# A nanobody interface on the strands of CpaF

A single tryptophan lies among the strand residues that form most of this site on CpaF, a Flp pilus assembly ATPase from an unclassified Microbacterium. The binder was a 120-residue nanobody. All structures and outcomes were computed, and none was measured experimentally.

Target sequence, possibly a single domain: MMMSVDVPDPDVDAGQVIVSLTVFSADPIDQLASFGTERAAGESEHRYSLGTITFDQPDWNARIDQLESALDTLLDFLDPLPEAVLHAEGTVVRIFMTLPRGAETISARLVRRLANLNVTLWIDT

Starting nanobody: DVQLVESGGGLVQPGGSLRLSCAASGDVNGIDAMGWYRQAPGKQRELVATISNVFITNYADSVKGRFTISRDNAKNTVYLQMNSLRPEDTAVYYCNALRIGASNEVYHYWGQGTLVTVSS

Here is the predicted structure of the unmutated complex.
């Protein structure tokens, strides 16, 4: 009698986090030229990918710290940008992240930093 | 689409070293991160190391200080230098590329894997 061992689907990870910082703008942003721009035919906006961090941390306490560290690392790319660039009409500064199911903590300090940098969060669980 | 080809796996004694390579080809513009995952028999696939399009690296706790990921953009190739190898590092190692679309579509591309066996 042969028994098969079920291998979990590799796309289902219990502690995997993806965090990605992207800036979208109606007009080119010279300060971000080195991050590349994607424009498909017929699209009117520019897209700058400022970085993506992936990690796998099943432990809640360690994941809280690791997520905040990852967010701070990406947000550091925004610090040199003029405030007028971050708040320009037609500009969206977005953090996309995937989080494991369940509760996550984002500190008041980090929430304040995100707000000061005009960051929109898109969270997928 | 993106095609990934791994190489460099093999048999090595505990304490030894190996260097894995992953060459990316095809539609390689817009890759947001590349990395290595591994899967031992009967276990879940686990993330080993990643390197972003801006060269930010991340490592699983179990490999920190022993493994180093690097990227050569001219060759569209990522490397995993594995030092101080242990029997528990035995696994099939898979190269991964990650693309995040404009509408936050998450695309993963996988190589076929390369076997690393650490045994005396």

Numbering is sequential along each chain, not by an antibody scheme. Each design was made from the best so far, the baseline. Residues belong to the binder unless assigned to the target.

## CDR3 and its neighbours on the target strands

After V106L+H108T, the binder was predicted to hold the target far more loosely than the starting baseline. In CDR3, Val106 had packed against target Phe96, while His108 grazed target Gln16 and Ile18. The variant could not be placed reliably, leaving the cause open.

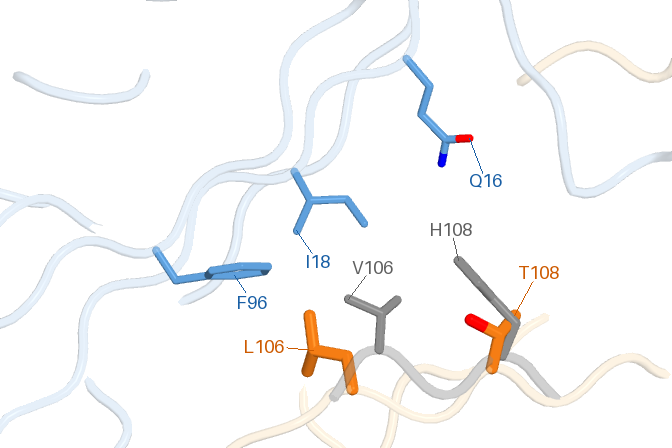
V106L+H108T on the baseline pose near target Gln16, Ile18 and Phe96, with old side chains gray, new ones orange and target residues blue. Throughout, dashed lines are the polar contacts of just the one model drawn; the text follows the consensus of the predictions, so the two can differ.

The modelled grip of the D32N+I56L+N104F variant loosened sharply, and its position became uncertain. Asp32 in CDR1 had hydrogen-bonded to target Ser49, and Ile56 in CDR2 had rested on target Ile53, Thr73 and Phe77. Asn104 had bonded to target Arg94 beside Phe96 and Trp122, where phenylalanine may have been too bulky.

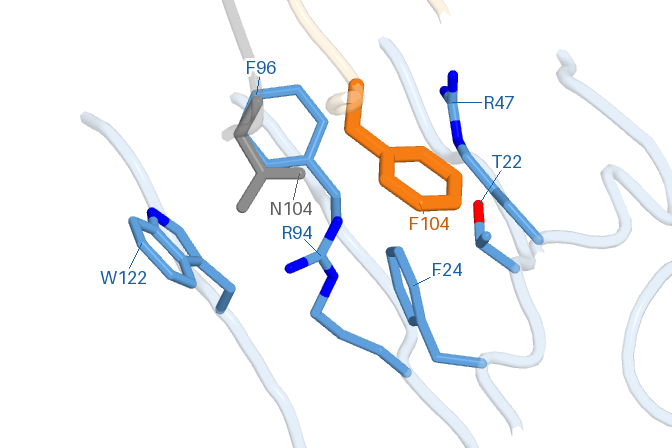
N104F on the baseline pose near target Arg94, Phe96 and Trp122.

If F55G+N104P+E105I were made, predicted binding would be severely compromised. Neither Phe55 in CDR2 nor Glu105 had touched the target steadily. Glycine and proline both alter backbone flexibility, but without a dependable pose their effects could not be traced.

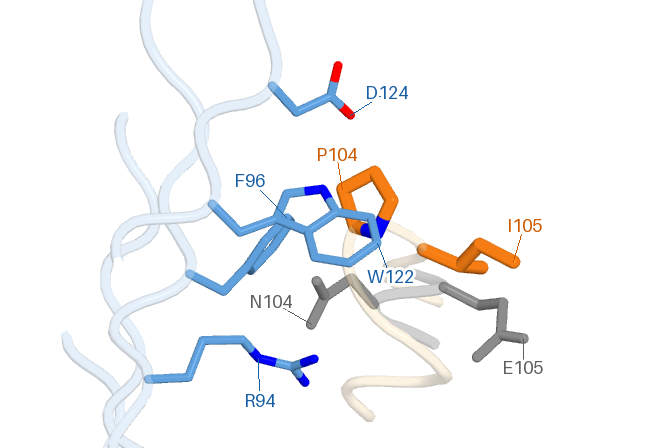
N104P+E105I on the baseline pose near target Arg94, Phe96 and Trp122.

After G30K+L98E+S103F, the computed hold was much weaker, with no settled placement. Gly30 had lacked a stable contact, and Ser103 had only brushed target Trp122. Leu98, however, had packed against target Ile18, a hydrophobic partner poorly suited to glutamate.

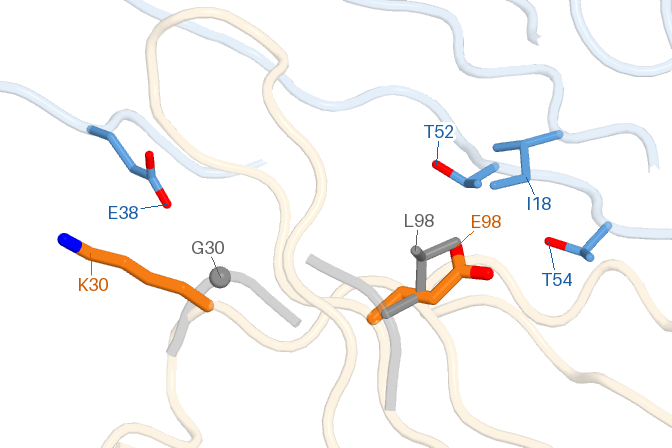
L98E+G30K on the baseline pose near target Ile18, Glu38 and Thr52.

The predicted grip of D32L+L98Y+A102I also loosened greatly, leaving no trustworthy pose. Leucine could not reproduce the side-chain hydrogen bonding of Asp32 at target Ser49. The other mutations added bulk near target Ile18 and at Ala102, whose backbone had bonded to target Arg94.

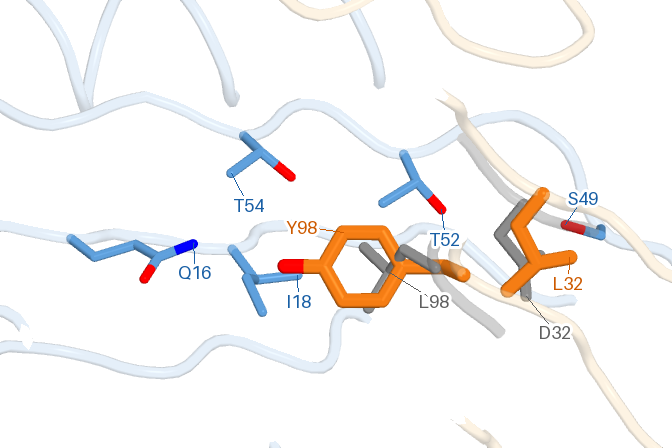
D32L+L98Y on the baseline pose near target Ile18 and Ser49.

With T50H+I100T+G101D, binding was expected to suffer badly, and the new contacts were unresolved. Thr50 in CDR2 had bonded to the backbone of target Thr54. Ile100 had packed on target Phe96 and bonded through its backbone to target Arg47, which Gly101 skimmed. Threonine may have offered the aromatic ring too little nonpolar surface.

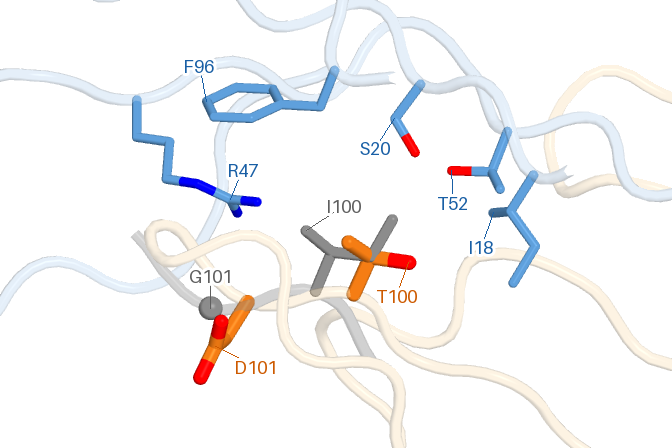
I100T+G101D near target Arg47 and Phe96.

After I100E+N104W+V106Y, the binder was modelled as holding far less tightly, in no definite orientation. All the replaced residues had packed on target Phe96, so a new charge and large rings plausibly disrupted that patch.

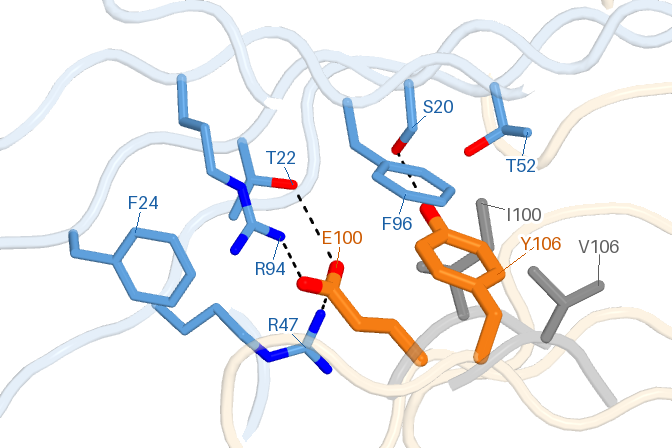
I100E+V106Y near target Arg47, Arg94 and Phe96.

## CDR1, CDR2 and the strand from target Ser49 to Thr54

The computed grip of D32V+A33L+N53S slackened markedly, without a credible pose. Asp32 and Asn53 had both hydrogen-bonded to target Ser49, while Ala33 lay lightly against target Thr52. Nonpolar valine and short serine may have left target Ser49 without partners.

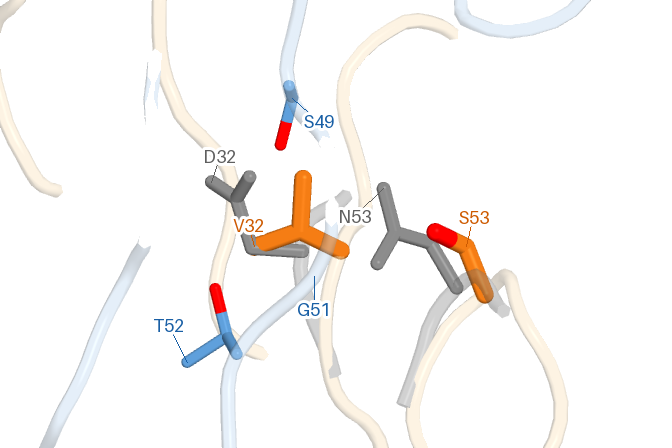
N53S+D32V on the baseline pose near target Ser49, Gly51 and Thr52.

If T50S+N53K+V106Y were introduced, predicted binding would fall steeply. The mutations disturbed residues contacting target Thr54, Ser49 and Phe96, respectively, and the model offered no firm placement from which to apportion the loss.

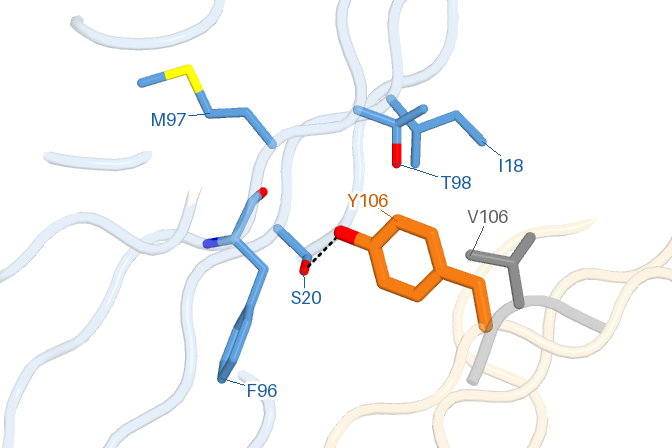
V106Y near target Ile18, Phe96 and Thr98.

After A33E+N53H+N104P, the binder was predicted to hold more tightly, and this design became the baseline. Unlike alanine, Glu33 packed along target Thr52, Ile53 and Thr54, bonding to both backbone and side chain of Thr54. His53 kept the backbone bond to target Ser49 and traded the side-chain bond for packing. Pro104 similarly packed against target Arg94 instead of bonding to it, while retaining target Phe96 and Trp122.

Elsewhere, Asn58 gained a bond to the backbone of target Thr54, whereas Thr50 and Val54 lost packing on target Thr54 and Gly51, respectively. A carboxylate suits backbone amides and hydroxyls, making Glu33 a plausible contributor, although no mutation was isolated.

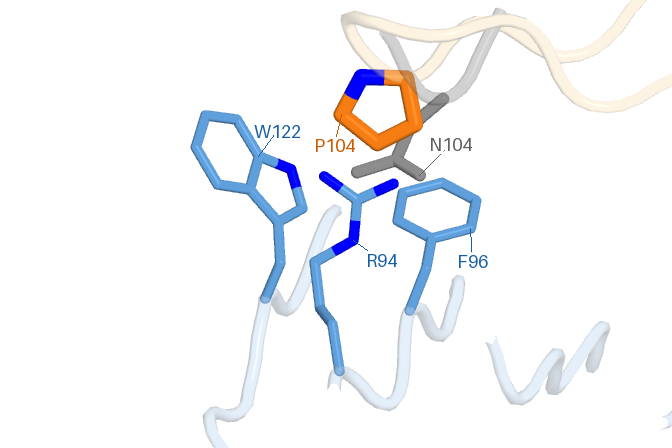
N104P near target Arg94, Phe96 and Trp122.

The modelled grip of D32L+I100Q was far looser than that of the new baseline, and its pose was unreliable. Polarity was removed beside target Ser49 and added beside target Phe96, probably a mismatch in both places.

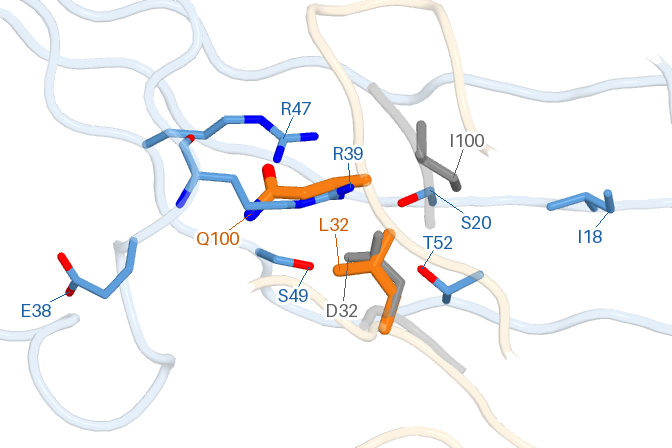
I100Q+D32L on the baseline pose near target Arg47 and Ser49.

## The CDR3 tip and the surface around target Phe96

With G101M+P104L+Y107S, predicted binding was essentially untouched, and the baseline stood. Leu104 kept target Phe96 and Trp122 but lost target Arg94, while Met101 merely grazed target Arg47. Ser107 gave up the packing of Tyr107 on target Val5. The lost contacts were apparently dispensable or offset.

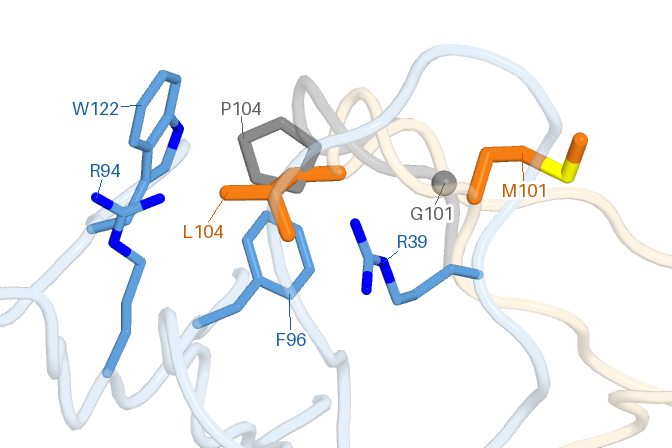
P104L+G101M near target Arg94, Phe96 and Trp122.

After L98R+I100V+S103G, the computed hold weakened drastically, and no clear pose emerged. Charge near target Ile18, a shorter side chain at target Phe96, or added flexibility near target Trp122 could each have contributed.

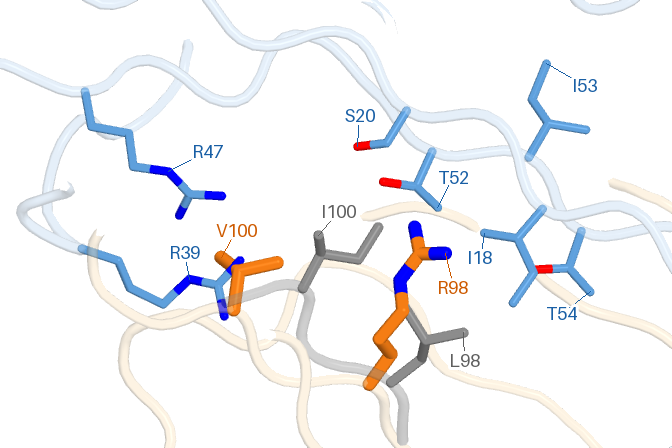
L98R+I100V on the baseline pose near target Ile18 and Arg47.

The predicted grip of G101P+V106F+Y107R loosened. Phe106 added target Met97 and Thr98 to valine's partners, Ile18 and Phe96, while Pro101 made only glancing contacts and Arg107 lost target Val5. The binder shifted: Ser52 gained target Thr52, but Glu33 lost packing and Thr50 its bond at target Thr54, and Val54 left target Phe77. Extra local packing seemingly came at a cost elsewhere.

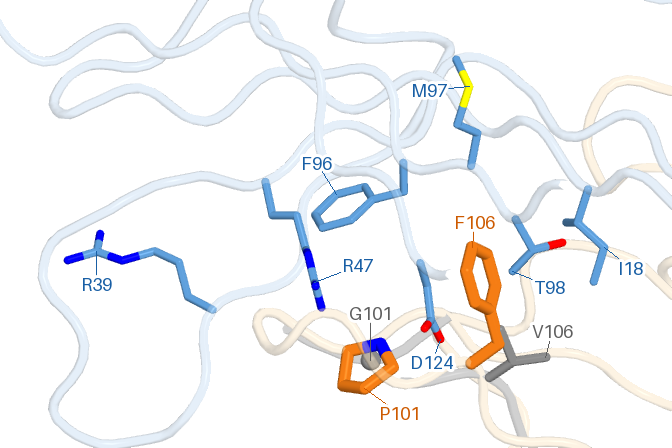
V106F+G101P near target Ile18, Phe96 and Thr98.

If E33H+V106H were made, binding would be heavily compromised according to the prediction, which gave no secure placement. Histidine may have failed to replace glutamate's bonds to target Thr54, or valine's compact fit against target Ile18 and Phe96.

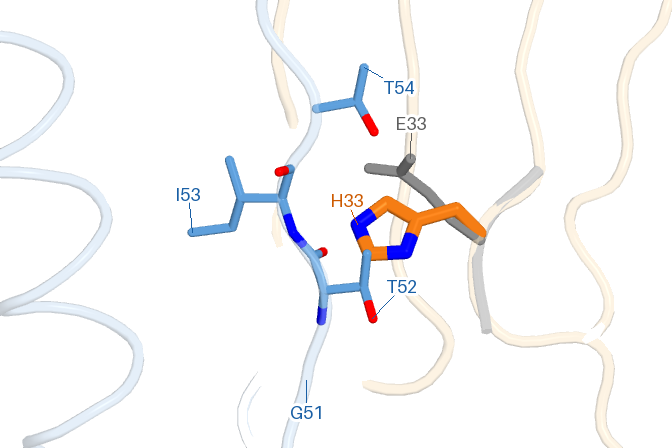
E33H on the baseline pose near target Thr52, Ile53 and Thr54.

After G101S+S103D, the binder was predicted to hold more tightly, giving a new baseline. Ser101 brushed target Arg47 and Arg94 as glycine had, and Asp103 lightly touched target Arg94 as well as Trp122. These contacts did not explain the gain, though attraction between aspartate and arginine may have helped.

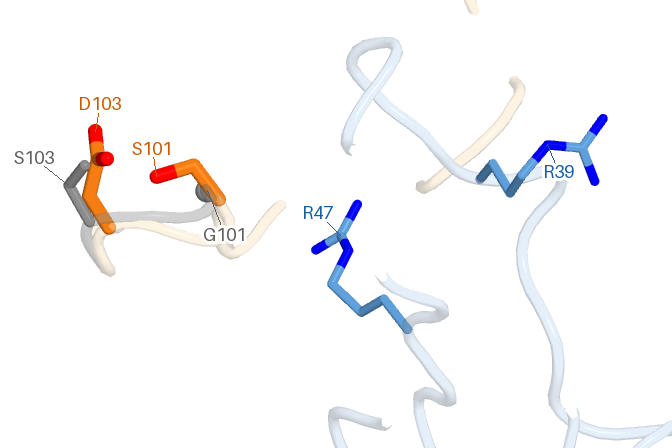
G101S+S103D near target Arg39 and Arg47.

The modelled grip of I56L+E105I+V106K tightened, and these mutations were retained. Leu56 preserved the packing on target Ile53, Thr73 and Phe77, and position 105 still had no steady partner. Lys106 lost target Ile18 but kept Phe96, packed on and bonded to target Thr98, and formed a salt bridge with target Asp124. Its hydrocarbon stem and charged tip suited this mixed surface, making it the likeliest, though unproven, contributor.

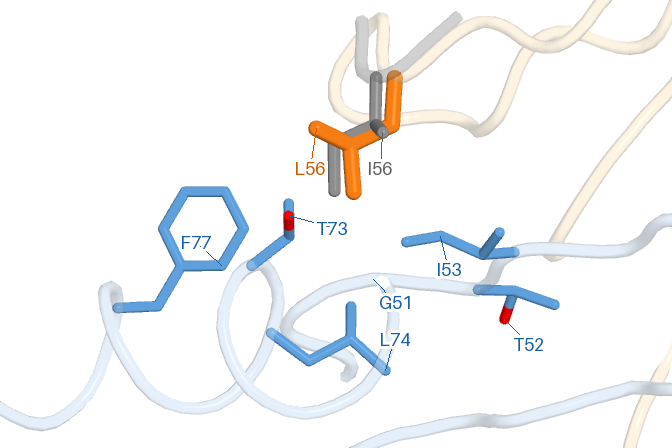
I56L near target Ile53, Thr73 and Phe77.

## The whole interface

The best design combined A33E+N53H+N104P, G101S+S103D and I56L+E105I+V106K. It was predicted to bind far better than the start, with a confidently modelled interface. N104P, I56L and E105I had each appeared in an unfavourable design, so a combination's outcome did not apply to every member.

Final nanobody: DVQLVESGGGLVQPGGSLRLSCAASGDVNGIDEMGWYRQAPGKQRELVATISHVFLTNYADSVKGRFTISRDNAKNTVYLQMNSLRPEDTAVYYCNALRISADPIKYHYWGQGTLVTVSS

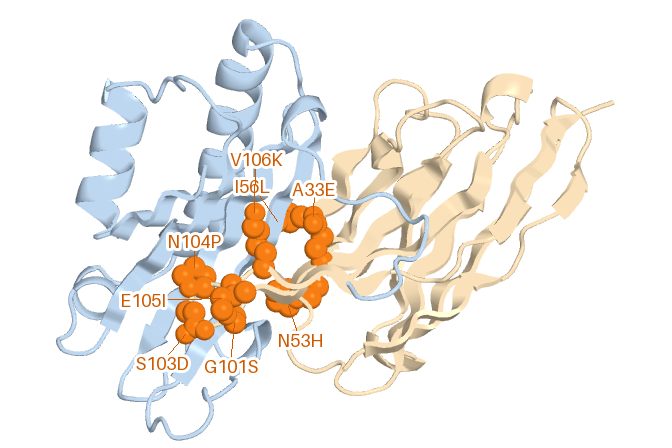
The final complex, with the target pale blue, the binder pale orange and side chains differing from the start as orange spheres.

The predictions favored hydrogen-bonding partners along the target strand: Asp32 and His53 at target Ser49, and Glu33 and Asn58 at target Thr54. Aliphatic Val54 and Leu56 suited the helical patch around target Phe77, while Leu98 and Ile100 covered target Ile18 and Phe96. Proline, and apparently leucine, fitted position 104 beside target Trp122, and Lys106 reached target Asp124. Unchanged framework residues, including Tyr37, Arg45 and Leu47, extended the interface.

The predictions disfavored every design that replaced Asp32, Thr50, Leu98 or Ile100, or that placed an aromatic ring at 104 or 106. Because mutations always came in groups, these remained cautions against such changes rather than established single-residue effects.